User: The target is an aspartyl protease from Muribaculaceae, and the binder is a nanobody. Each chain is numbered straight through from its first residue.
Target sequence: MSISIANSIQCVGLPIIVTSTKPHLNFLVDTGASHNVIFSFVYEGLLDFFTKLGTEGTTFGIEGNMIKTQEVKAVITFGEKPSETVFSVIEADEAVNHLEESNGFQLHGILGVDFLTKNKWIIDFDKLKITLPSE
Starting nanobody sequence: QVQLVESGGGLVRTGGSLRLSCAASGSTLNSYYMKWYRQAPGLQREWIATIRKDGSTEYASSVEGRFTGSRENEETVYLYLNNLEPEDTAVYYCEVFNTNETRLYWGQGTQVTVSS

This is the structural model for those sequences.
Amino acid sequence: MSISIANSIQCVGLPIIVTSTKPHLNFLVDTGASHNVIFSFVYEGLLDFFTKLGTEGTTFGIEGNMIKTQEVKAVITFGEKPSETVFSVIEADEAVNHLEESNGFQLHGILGVDFLTKNKWIIDFDKLKITLPSE
Amino acid sequence: QVQLVESGGGLVRTGGSLRLSCAASGSTLNSYYMKWYRQAPGLQREWIATIRKDGSTEYASSVEGRFTGSRENEETVYLYLNNLEPEDTAVYYCEVFNTNETRLYWGQGTQVTVSS
Repeated sequence: MSISIANSIQCVGLPIIVTSTKPHLNFLVDTGASHNVIFSFVYEGLLDFFTKLGTEGTTFGIEGNMIKTQEVKAVITFGEKPSETVFSVIEADEAVNHLEESNGFQLHGILGVDFLTKNKWIIDFDKLKITLPSE
Repeated sequence: QVQLVESGGGLVRTGGSLRLSCAASGSTLNSYYMKWYRQAPGLQREWIATIRKDGSTEYASSVEGRFTGSRENEETVYLYLNNLEPEDTAVYYCEVFNTNETRLYWGQGTQVTVSS
């Protein structure tokens, strides 16, 4: 099964994918991120969708500094394949807010390498799609 | 779509008070919270208050004890600014997340200027 990223590349310049079931969440597919992120406004706006985990997680920012974060989990679905996924809750910065103003597009989170490798996603920049494994 | 409109800003002397309001209109709103932020010239936007659907509130330490949030109804909240200081000078914005659309909205902001 595959999901197109052609429209997000054309309109936003980034590989963005949306969950198949409600709530529909827009995720940046980011091979430069090790862990998954959900922005705090999404977590706080959809509390019933997430389950709070433990006390705190730790992640590294782009500058390599450690950031303590609340970790949460949710079941997100792409195609017909649900995946229980852990996210670090992180405040969206100015760049994320600017995407919405420039494109009418709102980013809700980031899927990192942990998710991509666990779920065996193939990112095809020639055909502009993500291929999910067959059952 | 939802439209947010802030009002009640103005010029006030140090120690003065203002009441800001934020009103949502347009599409049907379903939200757990409305928030207040502010942005002073040359600074990043700062969270200052959260007013939840059940009326509970949370404040940034920089304003706790001086600012009070309240809710009139599901679409309208207030922020009471007391004991204002020159460093409270900023544009004040409200934010809401509409769960119906999974979408964050911001208002245009209202200017608060505190003179010495």
No measured affinities support anything said here about binding: the structures and the outcomes are all computed predictions. First mutant: should I expect Thr99Arg, in the binder's CDR3, to leave binding to the target intact, or change it?

Advisor: Leave it intact, according to the prediction. Thr99 rests on the target's Leu46. Arg99 touches Gly45 and Leu46, hydrogen-bonds to the backbone of Gly45 and forms a salt bridge with Asp48. Its positive charge suits that acid, yet no gain is predicted, and the contacts don't explain why. The working design keeps Thr99.

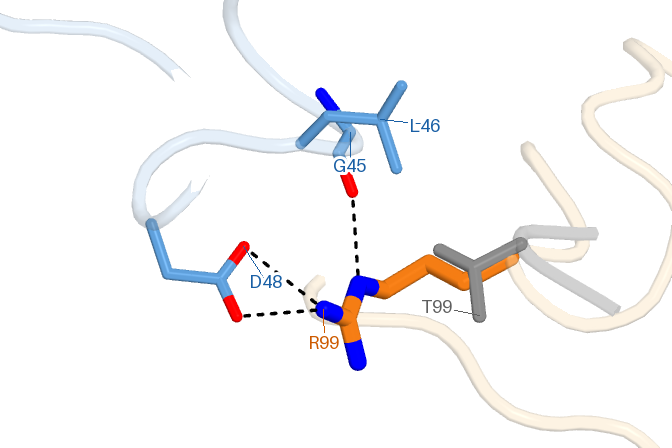
Thr99Arg, with the old side chain in gray, the new one in orange and the target's Gly45, Leu46 and Asp48 in blue. Throughout, dashed lines are the polar contacts of just the one model drawn; the text counts only contacts that most of the models share.

User: Does Leu104Phe, also in CDR3, render the binder less effective at binding the target?

Advisor: Yes, less effective, by prediction. Leu104 lies against the target's Phe41, and its backbone hydrogen-bonds to Gln106. Phe104 keeps both and also touches Glu100 and Gln106, while the binder's Arg103 gains a hydrogen bond to the backbone of the target's Gly104. More contact doesn't mean a better prediction here. Perhaps an uncharged aromatic ring is a poor neighbor for acidic Glu100. Leu104 stays.

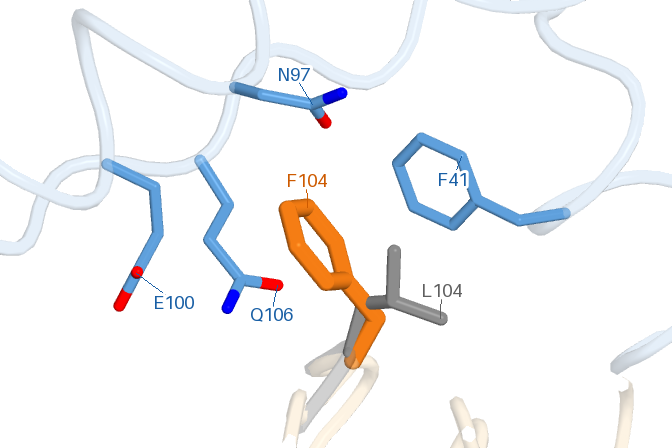
Leu104Phe beside the target's Phe41, Asn97, Glu100 and Gln106.

User: Tell me if Thr57Val, in CDR2, compromises binding.

Advisor: No, predicted binding is intact. Neither Thr57 nor Val57 has a lasting contact with the target, so swapping a polar side chain for an apolar one of similar size probably has little to act on. The working design is unchanged.

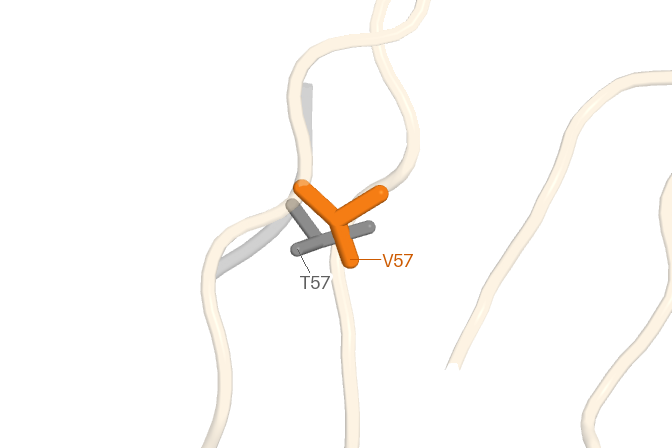
Thr57Val, with no target residue close enough to be drawn.

User: Should I expect Tyr32Arg + Phe97Ile + Thr102Lys to leave binding to the target intact, or change it? That is one substitution in CDR1 and two in CDR3.

Advisor: Change it, and much for the worse, by prediction. In the working design, Tyr32 touches the target's Gly45 and Leu46 and hydrogen-bonds to Asp48. Phe97 covers Phe41, Gly45 and Leu46. Thr102 meets Pro23 and hydrogen-bonds to the backbone of His24, while its own backbone bonds to His108. The mutant has no reliable modelled pose, so its new contacts can't be read. Two added positive charges and a lost aromatic ring may all contribute, but the trio can't be separated. None is kept.

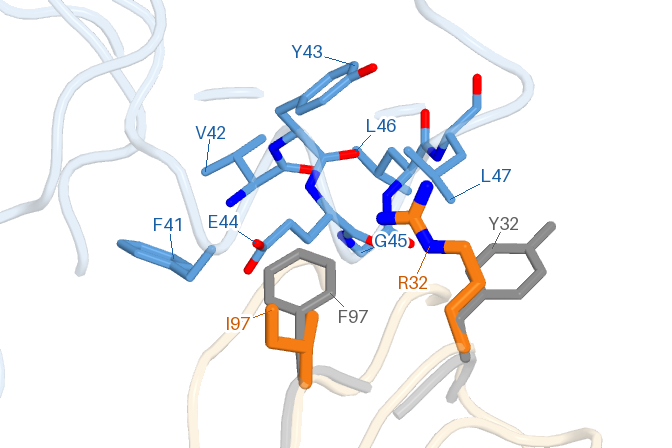
Tyr32Arg and Phe97Ile, laid onto the earlier design's pose, near the target's Phe41, Glu44, Gly45 and Leu46.

User: Does Thr102His on its own render the binder less effective at binding the target?

Advisor: Yes, it is predicted to be less effective. His102 keeps Thr102's contact with Pro23 and both hydrogen bonds, and adds contacts with Leu46 and His108. Elsewhere, the binder's Tyr37 gains a hydrogen bond to Glu91 and Phe97 reaches His108, but Tyr32 loses its hydrogen bond to Asp48. That loss may matter, though the contacts as a whole don't settle the result. Thr102 remains.

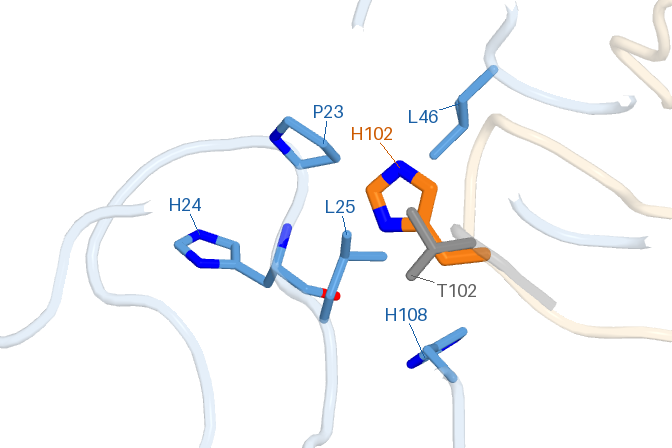
Thr102His beside the target's Pro23, His24, Leu25, Leu46 and His108.

User: Tell me if Thr102Leu compromises binding.

Advisor: It doesn't; it is predicted to strengthen it. Leu102 gives up the side-chain hydrogen bond to the backbone of His24, but touches Pro23, His24, Leu46 and His108 and keeps its backbone bond to His108. Tyr37 now contacts Glu91 and hydrogen-bonds to it, although the binder's Glu95 sits uncomfortably close to that same acid. A likely reason for the gain is that an apolar side chain suits Pro23 and Leu46. Leu102 joins the working design.

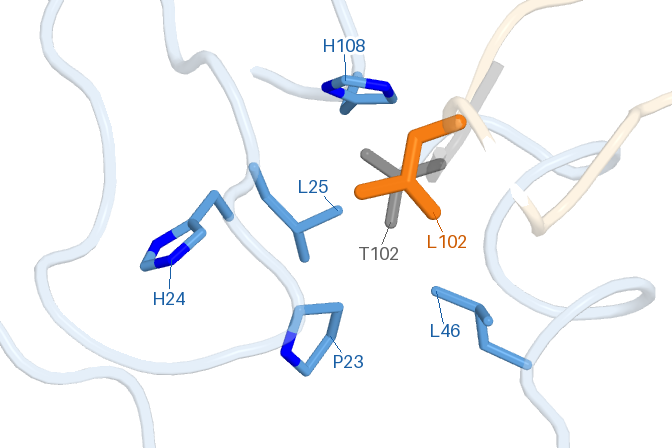
Thr102Leu beside the target's Pro23, His24, Leu25, Leu46 and His108.

User: Should I expect Leu104Val to leave binding to the target intact, or change it?

Advisor: Change it, for the worse, by prediction. Val104 still meets Phe41, adds a contact with Gln106 and keeps the backbone hydrogen bond there. Even the crowding of Glu95 against Glu91 disappears. The contact list therefore doesn't account for the drop; Val's smaller size, offering less apolar surface, is a possible cause. Leu104 stays.

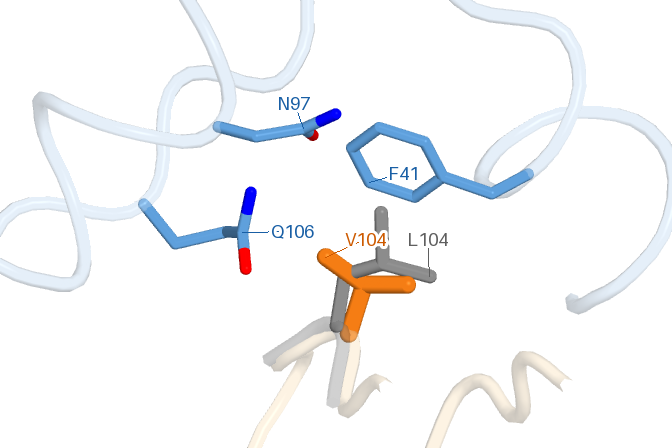
Leu104Val beside the target's Phe41, Asn97 and Gln106.

User: Does Phe97Tyr render the binder less effective at binding the target?

Advisor: Yes, far less effective, by prediction. Phe97 now covers the target's Phe41, Val42, Gly45 and His108. Tyr97 keeps the first three but loses His108, as does the binder's Leu102. New contacts from Tyr32 to Leu47 and from Thr99 to Gly45 don't make up for it. The added hydroxyl probably puts polarity where a plain aromatic ring fits better. Phe97 is retained.

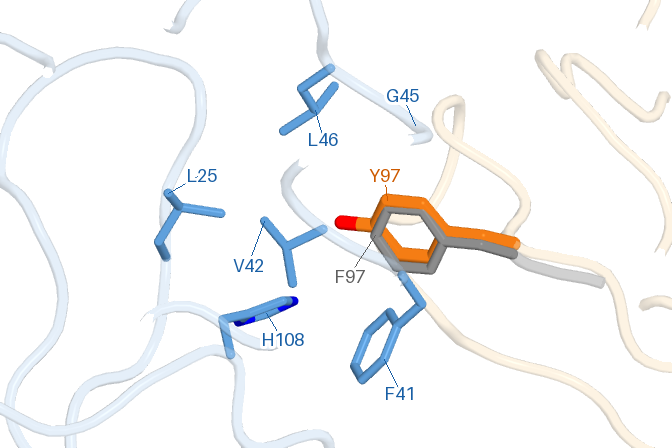
Phe97Tyr beside the target's Leu25, Phe41, Val42, Gly45, Leu46 and His108.

User: Tell me if Tyr32Phe + Tyr33Arg + Phe97Met compromises binding.

Advisor: Yes, predicted binding is badly compromised. Phe32 loses Tyr32's contact with Gly45. Arg33 gains a salt bridge with Glu44 but loses Tyr33's hydrogen bond to the backbone of Phe41. Met97 holds on to Phe41 and Gly45 but not Val42 or His108. Lost contact across the site is a plausible cause, but no single substitution can be blamed. The working design is unchanged.

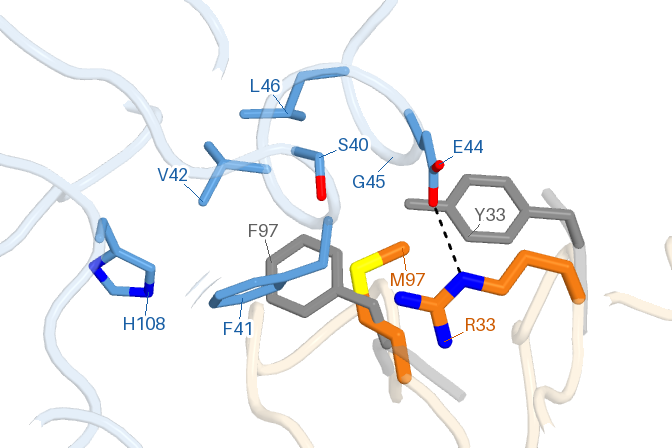
Tyr33Arg and Phe97Met beside the target's Phe41, Val42, Glu44, Gly45 and His108.

User: Should I expect Arg103Lys, in CDR3, to leave binding to the target intact, or change it?

Advisor: Leave it intact, by prediction. Arg103 forms a salt bridge with the target's Glu100; Lys103 forms one too and also rests against that residue. Both side chains are positively charged, which probably explains why they are interchangeable. Arg103 stays.

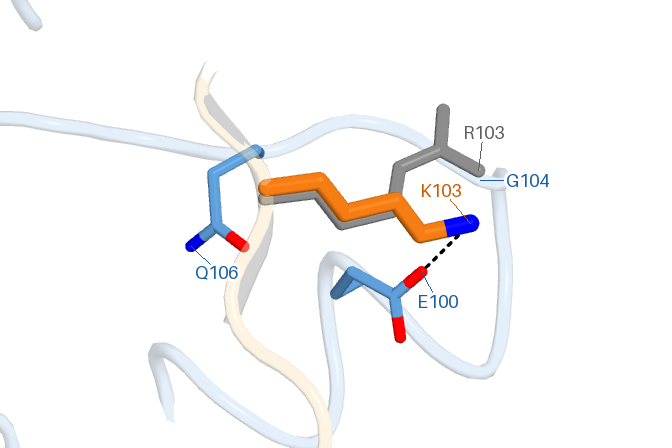
Arg103Lys beside the target's Glu100, Gly104 and Gln106.

User: Does Tyr33Glu + Glu95Asp + Leu102Phe render the binder less effective at binding the target?

Advisor: Yes, far less effective, by prediction. Tyr33 normally touches Glu44 and Gly45 and bonds to Phe41's backbone, Glu95 sits near Glu91, and Leu102 fills the space by Pro23 and Leu46. The mutant has no dependable modelled pose, so what replaces these contacts is unknown. Glu33 would bring a negative charge towards Glu44, a likely problem, but the three effects can't be told apart. None is adopted.

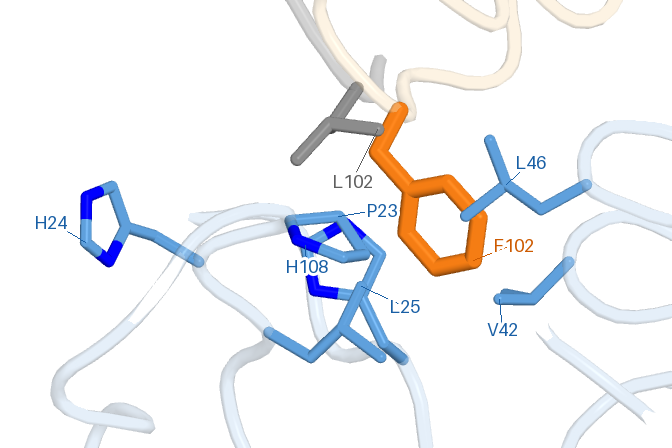
Leu102Phe, laid onto the earlier design's pose, near the target's Pro23, His24, Leu46 and His108.

User: Tell me if Leu104Arg compromises binding.

Advisor: It doesn't; it is predicted to strengthen it. Arg104 still lies against Phe41 and keeps the backbone bond to Gln106, then adds a hydrogen bond to Asn97 and a salt bridge with Glu100. In exchange, Arg103 loses its own salt bridge with Glu100, and Tyr33 its bond to Phe41's backbone. Glu95 is also no longer crowded against Glu91. Positive charge beside Glu100 is the likely advantage over Leu, Phe and Val. Arg104 joins the working design.

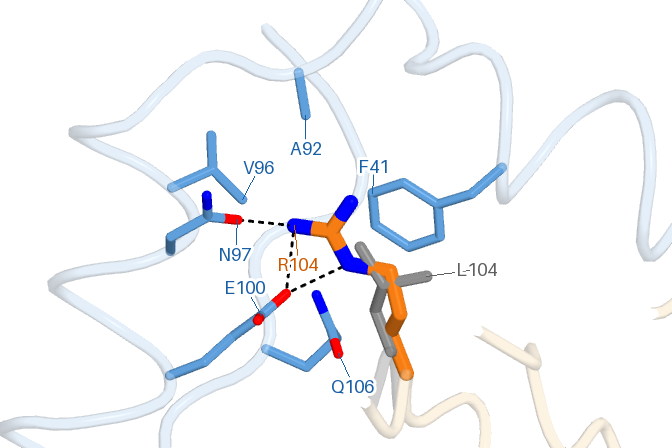
Leu104Arg beside the target's Phe41, Ala92, Val96, Asn97, Glu100 and Gln106.

User: Should I expect Thr99Ile to leave binding to the target intact, or change it?

Advisor: Leave it intact, by prediction. Thr99 rests on Leu46, whereas Ile99 makes only marginal contact with Gly45 and Leu46. Little is at stake either way, which may be why the swap is neutral. Thr99 stays for now.

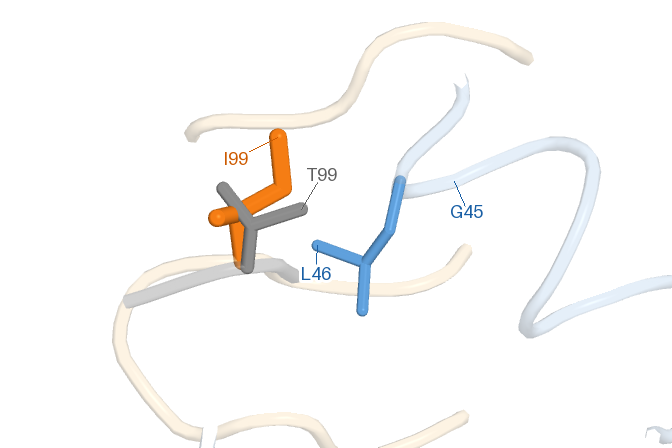
Thr99Ile beside the target's Gly45 and Leu46.

User: Does Glu95Lys, at the start of that loop, render the binder less effective at binding the target?

Advisor: Yes, far less effective, by prediction. Glu95 only grazes Phe41, and Lys95 has no lasting contact. The visible damage is elsewhere: Tyr37 loses its contact and hydrogen bond with Glu91, and Phe97 loses Leu46. Tyr33 and Arg103 do gain hydrogen bonds, to the backbones of Phe41 and Gly104. Matching charges with Glu91 would have favored Lys, so that simple rule fails here. Glu95 stays.

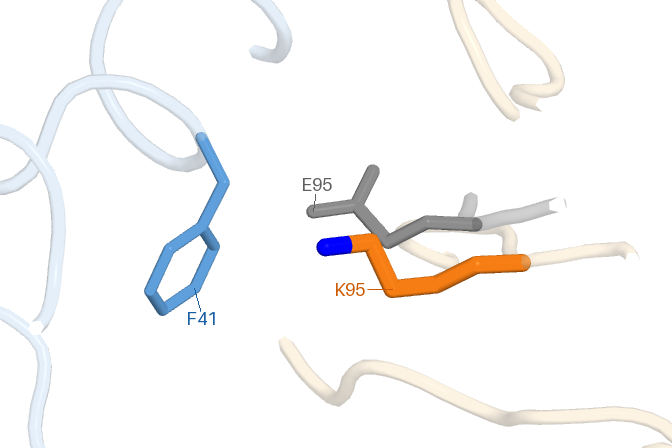
Glu95Lys beside the target's Phe41.

User: Tell me if Ser56Thr + Glu95Gln + Thr99Arg compromises binding.

Advisor: It doesn't; the trio is predicted to strengthen it. Position 56, in CDR2, has no lasting contact before or after, and Gln95 grazes Phe41 just as Glu95 did. Arg99 touches Gly45, bonds to its backbone and forms a salt bridge with Asp48. Tyr33 regains its bond to Phe41's backbone, while Phe97 loses His108. Arg99 has the clearest new contacts, but it was neutral alone in the starting design, so the credit stays shared. All three join the working design.

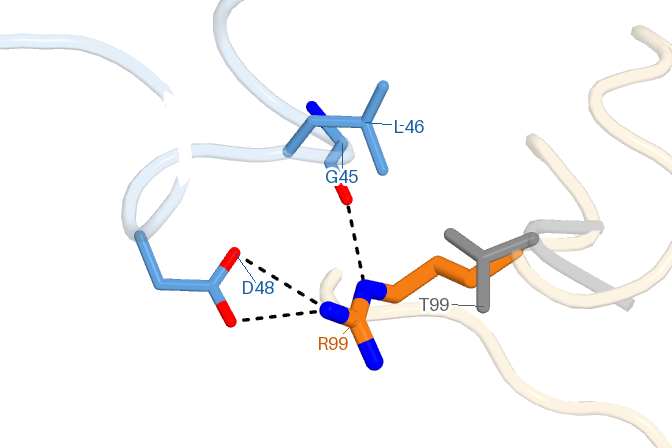
Thr99Arg beside the target's Gly45, Leu46 and Asp48.

User: Should I expect Tyr32Trp + Lys35Ser + Phe97His to leave binding to the target intact, or change it?

Advisor: Change it, much for the worse, by prediction. Tyr32 touches Gly45, Lys35 in CDR1 forms a salt bridge with Glu44, and Phe97 covers Phe41, Gly45 and Leu46. The mutant's pose can't be modelled with confidence. Uncharged Ser can't replace Lys35's salt bridge, a probable cost, but the share of each substitution is unknown. All three are dropped.

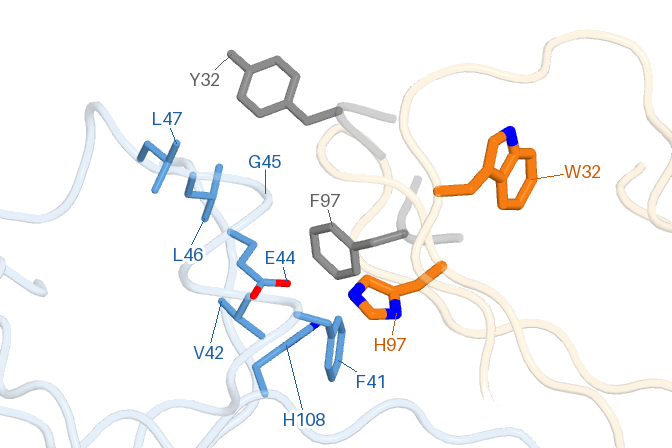
Tyr32Trp and Phe97His beside the target's Phe41, Glu44, Gly45, Leu46 and His108.

User: Does Lys35Ala + Phe97Ile + Leu102Thr render the binder less effective at binding the target?

Advisor: Yes, far less effective, by prediction. Ala35 loses the salt bridge with Glu44, and Ile97 loses Leu46. Thr102 swaps Pro23, His24 and Leu46 for Leu25 and His108, though its backbone bond to His108 survives. The whole pose shifts, and Arg99 no longer touches Gly45. Losing a charge and apolar surface together probably hurts, but the parts can't be separated. The working design stands.

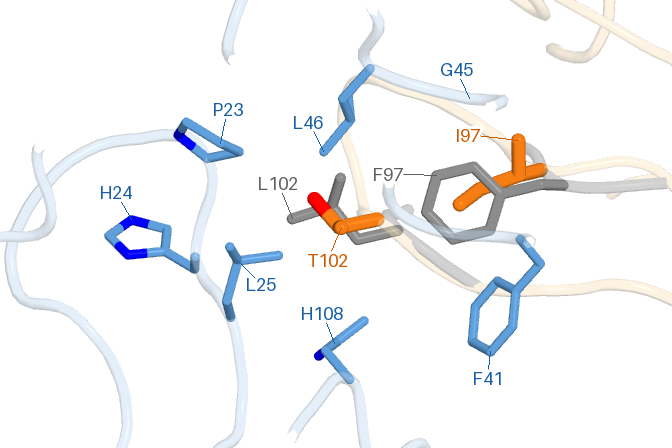
Lys35Ala + Phe97Ile + Leu102Thr, showing positions 97 and 102 beside the target's Pro23, Leu25, Phe41, Leu46 and His108.

User: Which design is best overall?

Advisor: The one carrying Ser56Thr + Glu95Gln + Thr99Arg + Thr102Leu + Leu104Arg. It is predicted to bind far better than the starting nanobody, with a confidently modelled interface.
Final nanobody sequence: QVQLVESGGGLVRTGGSLRLSCAASGSTLNSYYMKWYRQAPGLQREWIATIRKDGTTEYASSVEGRFTGSRENEETVYLYLNNLEPEDTAVYYCQVFNRNELRRYWGQGTQVTVSS

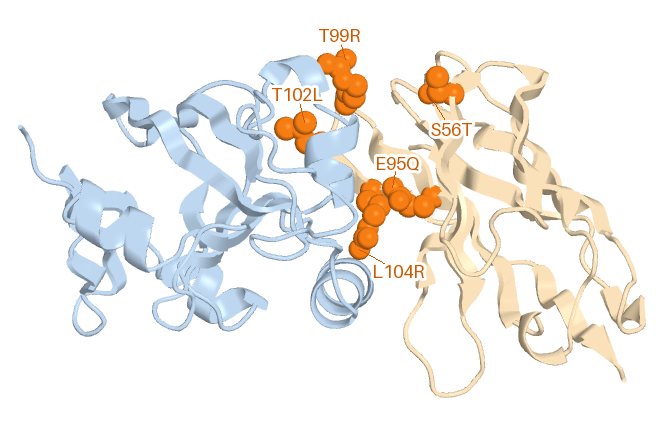
The whole final complex, with the target in pale blue, the binder in pale orange and the side chains that differ from the start as orange spheres.

User: So what does this target want from a binder?

Advisor: The predictions favor apolar side chains at the center and positive charge around them. At binder position 97, keep Phe, which covers the target's Phe41, Gly45 and Leu46: Tyr alone is predicted to be far worse, while Ile, Met and His appear only in failing combinations. At 102, Leu suits Pro23 and Leu46 better than Thr or His; Phe there is untested alone.

At 104, favor Arg, which reaches Glu100 and Asn97; Phe and Val both fall below Leu. At 103, Arg and Lys are equivalent. Position 99 is tolerant: Arg can pair with Asp48, but its benefit is unproven outside the trio. Avoid Lys at 95; Gln is acceptable in that same trio.

In CDR1, the predictions favor keeping Tyr32 by Gly45, Tyr33 bonded to Phe41's backbone, and Lys35 paired with Glu44. That advice is less certain, because those residues change only in combinations. Positions 56 and 57 don't touch the target, so they offer little direct leverage. Finally, don't judge a substitution by its number of contacts: Leu104Phe and Thr102His both add some, and both are predicted to bind less well.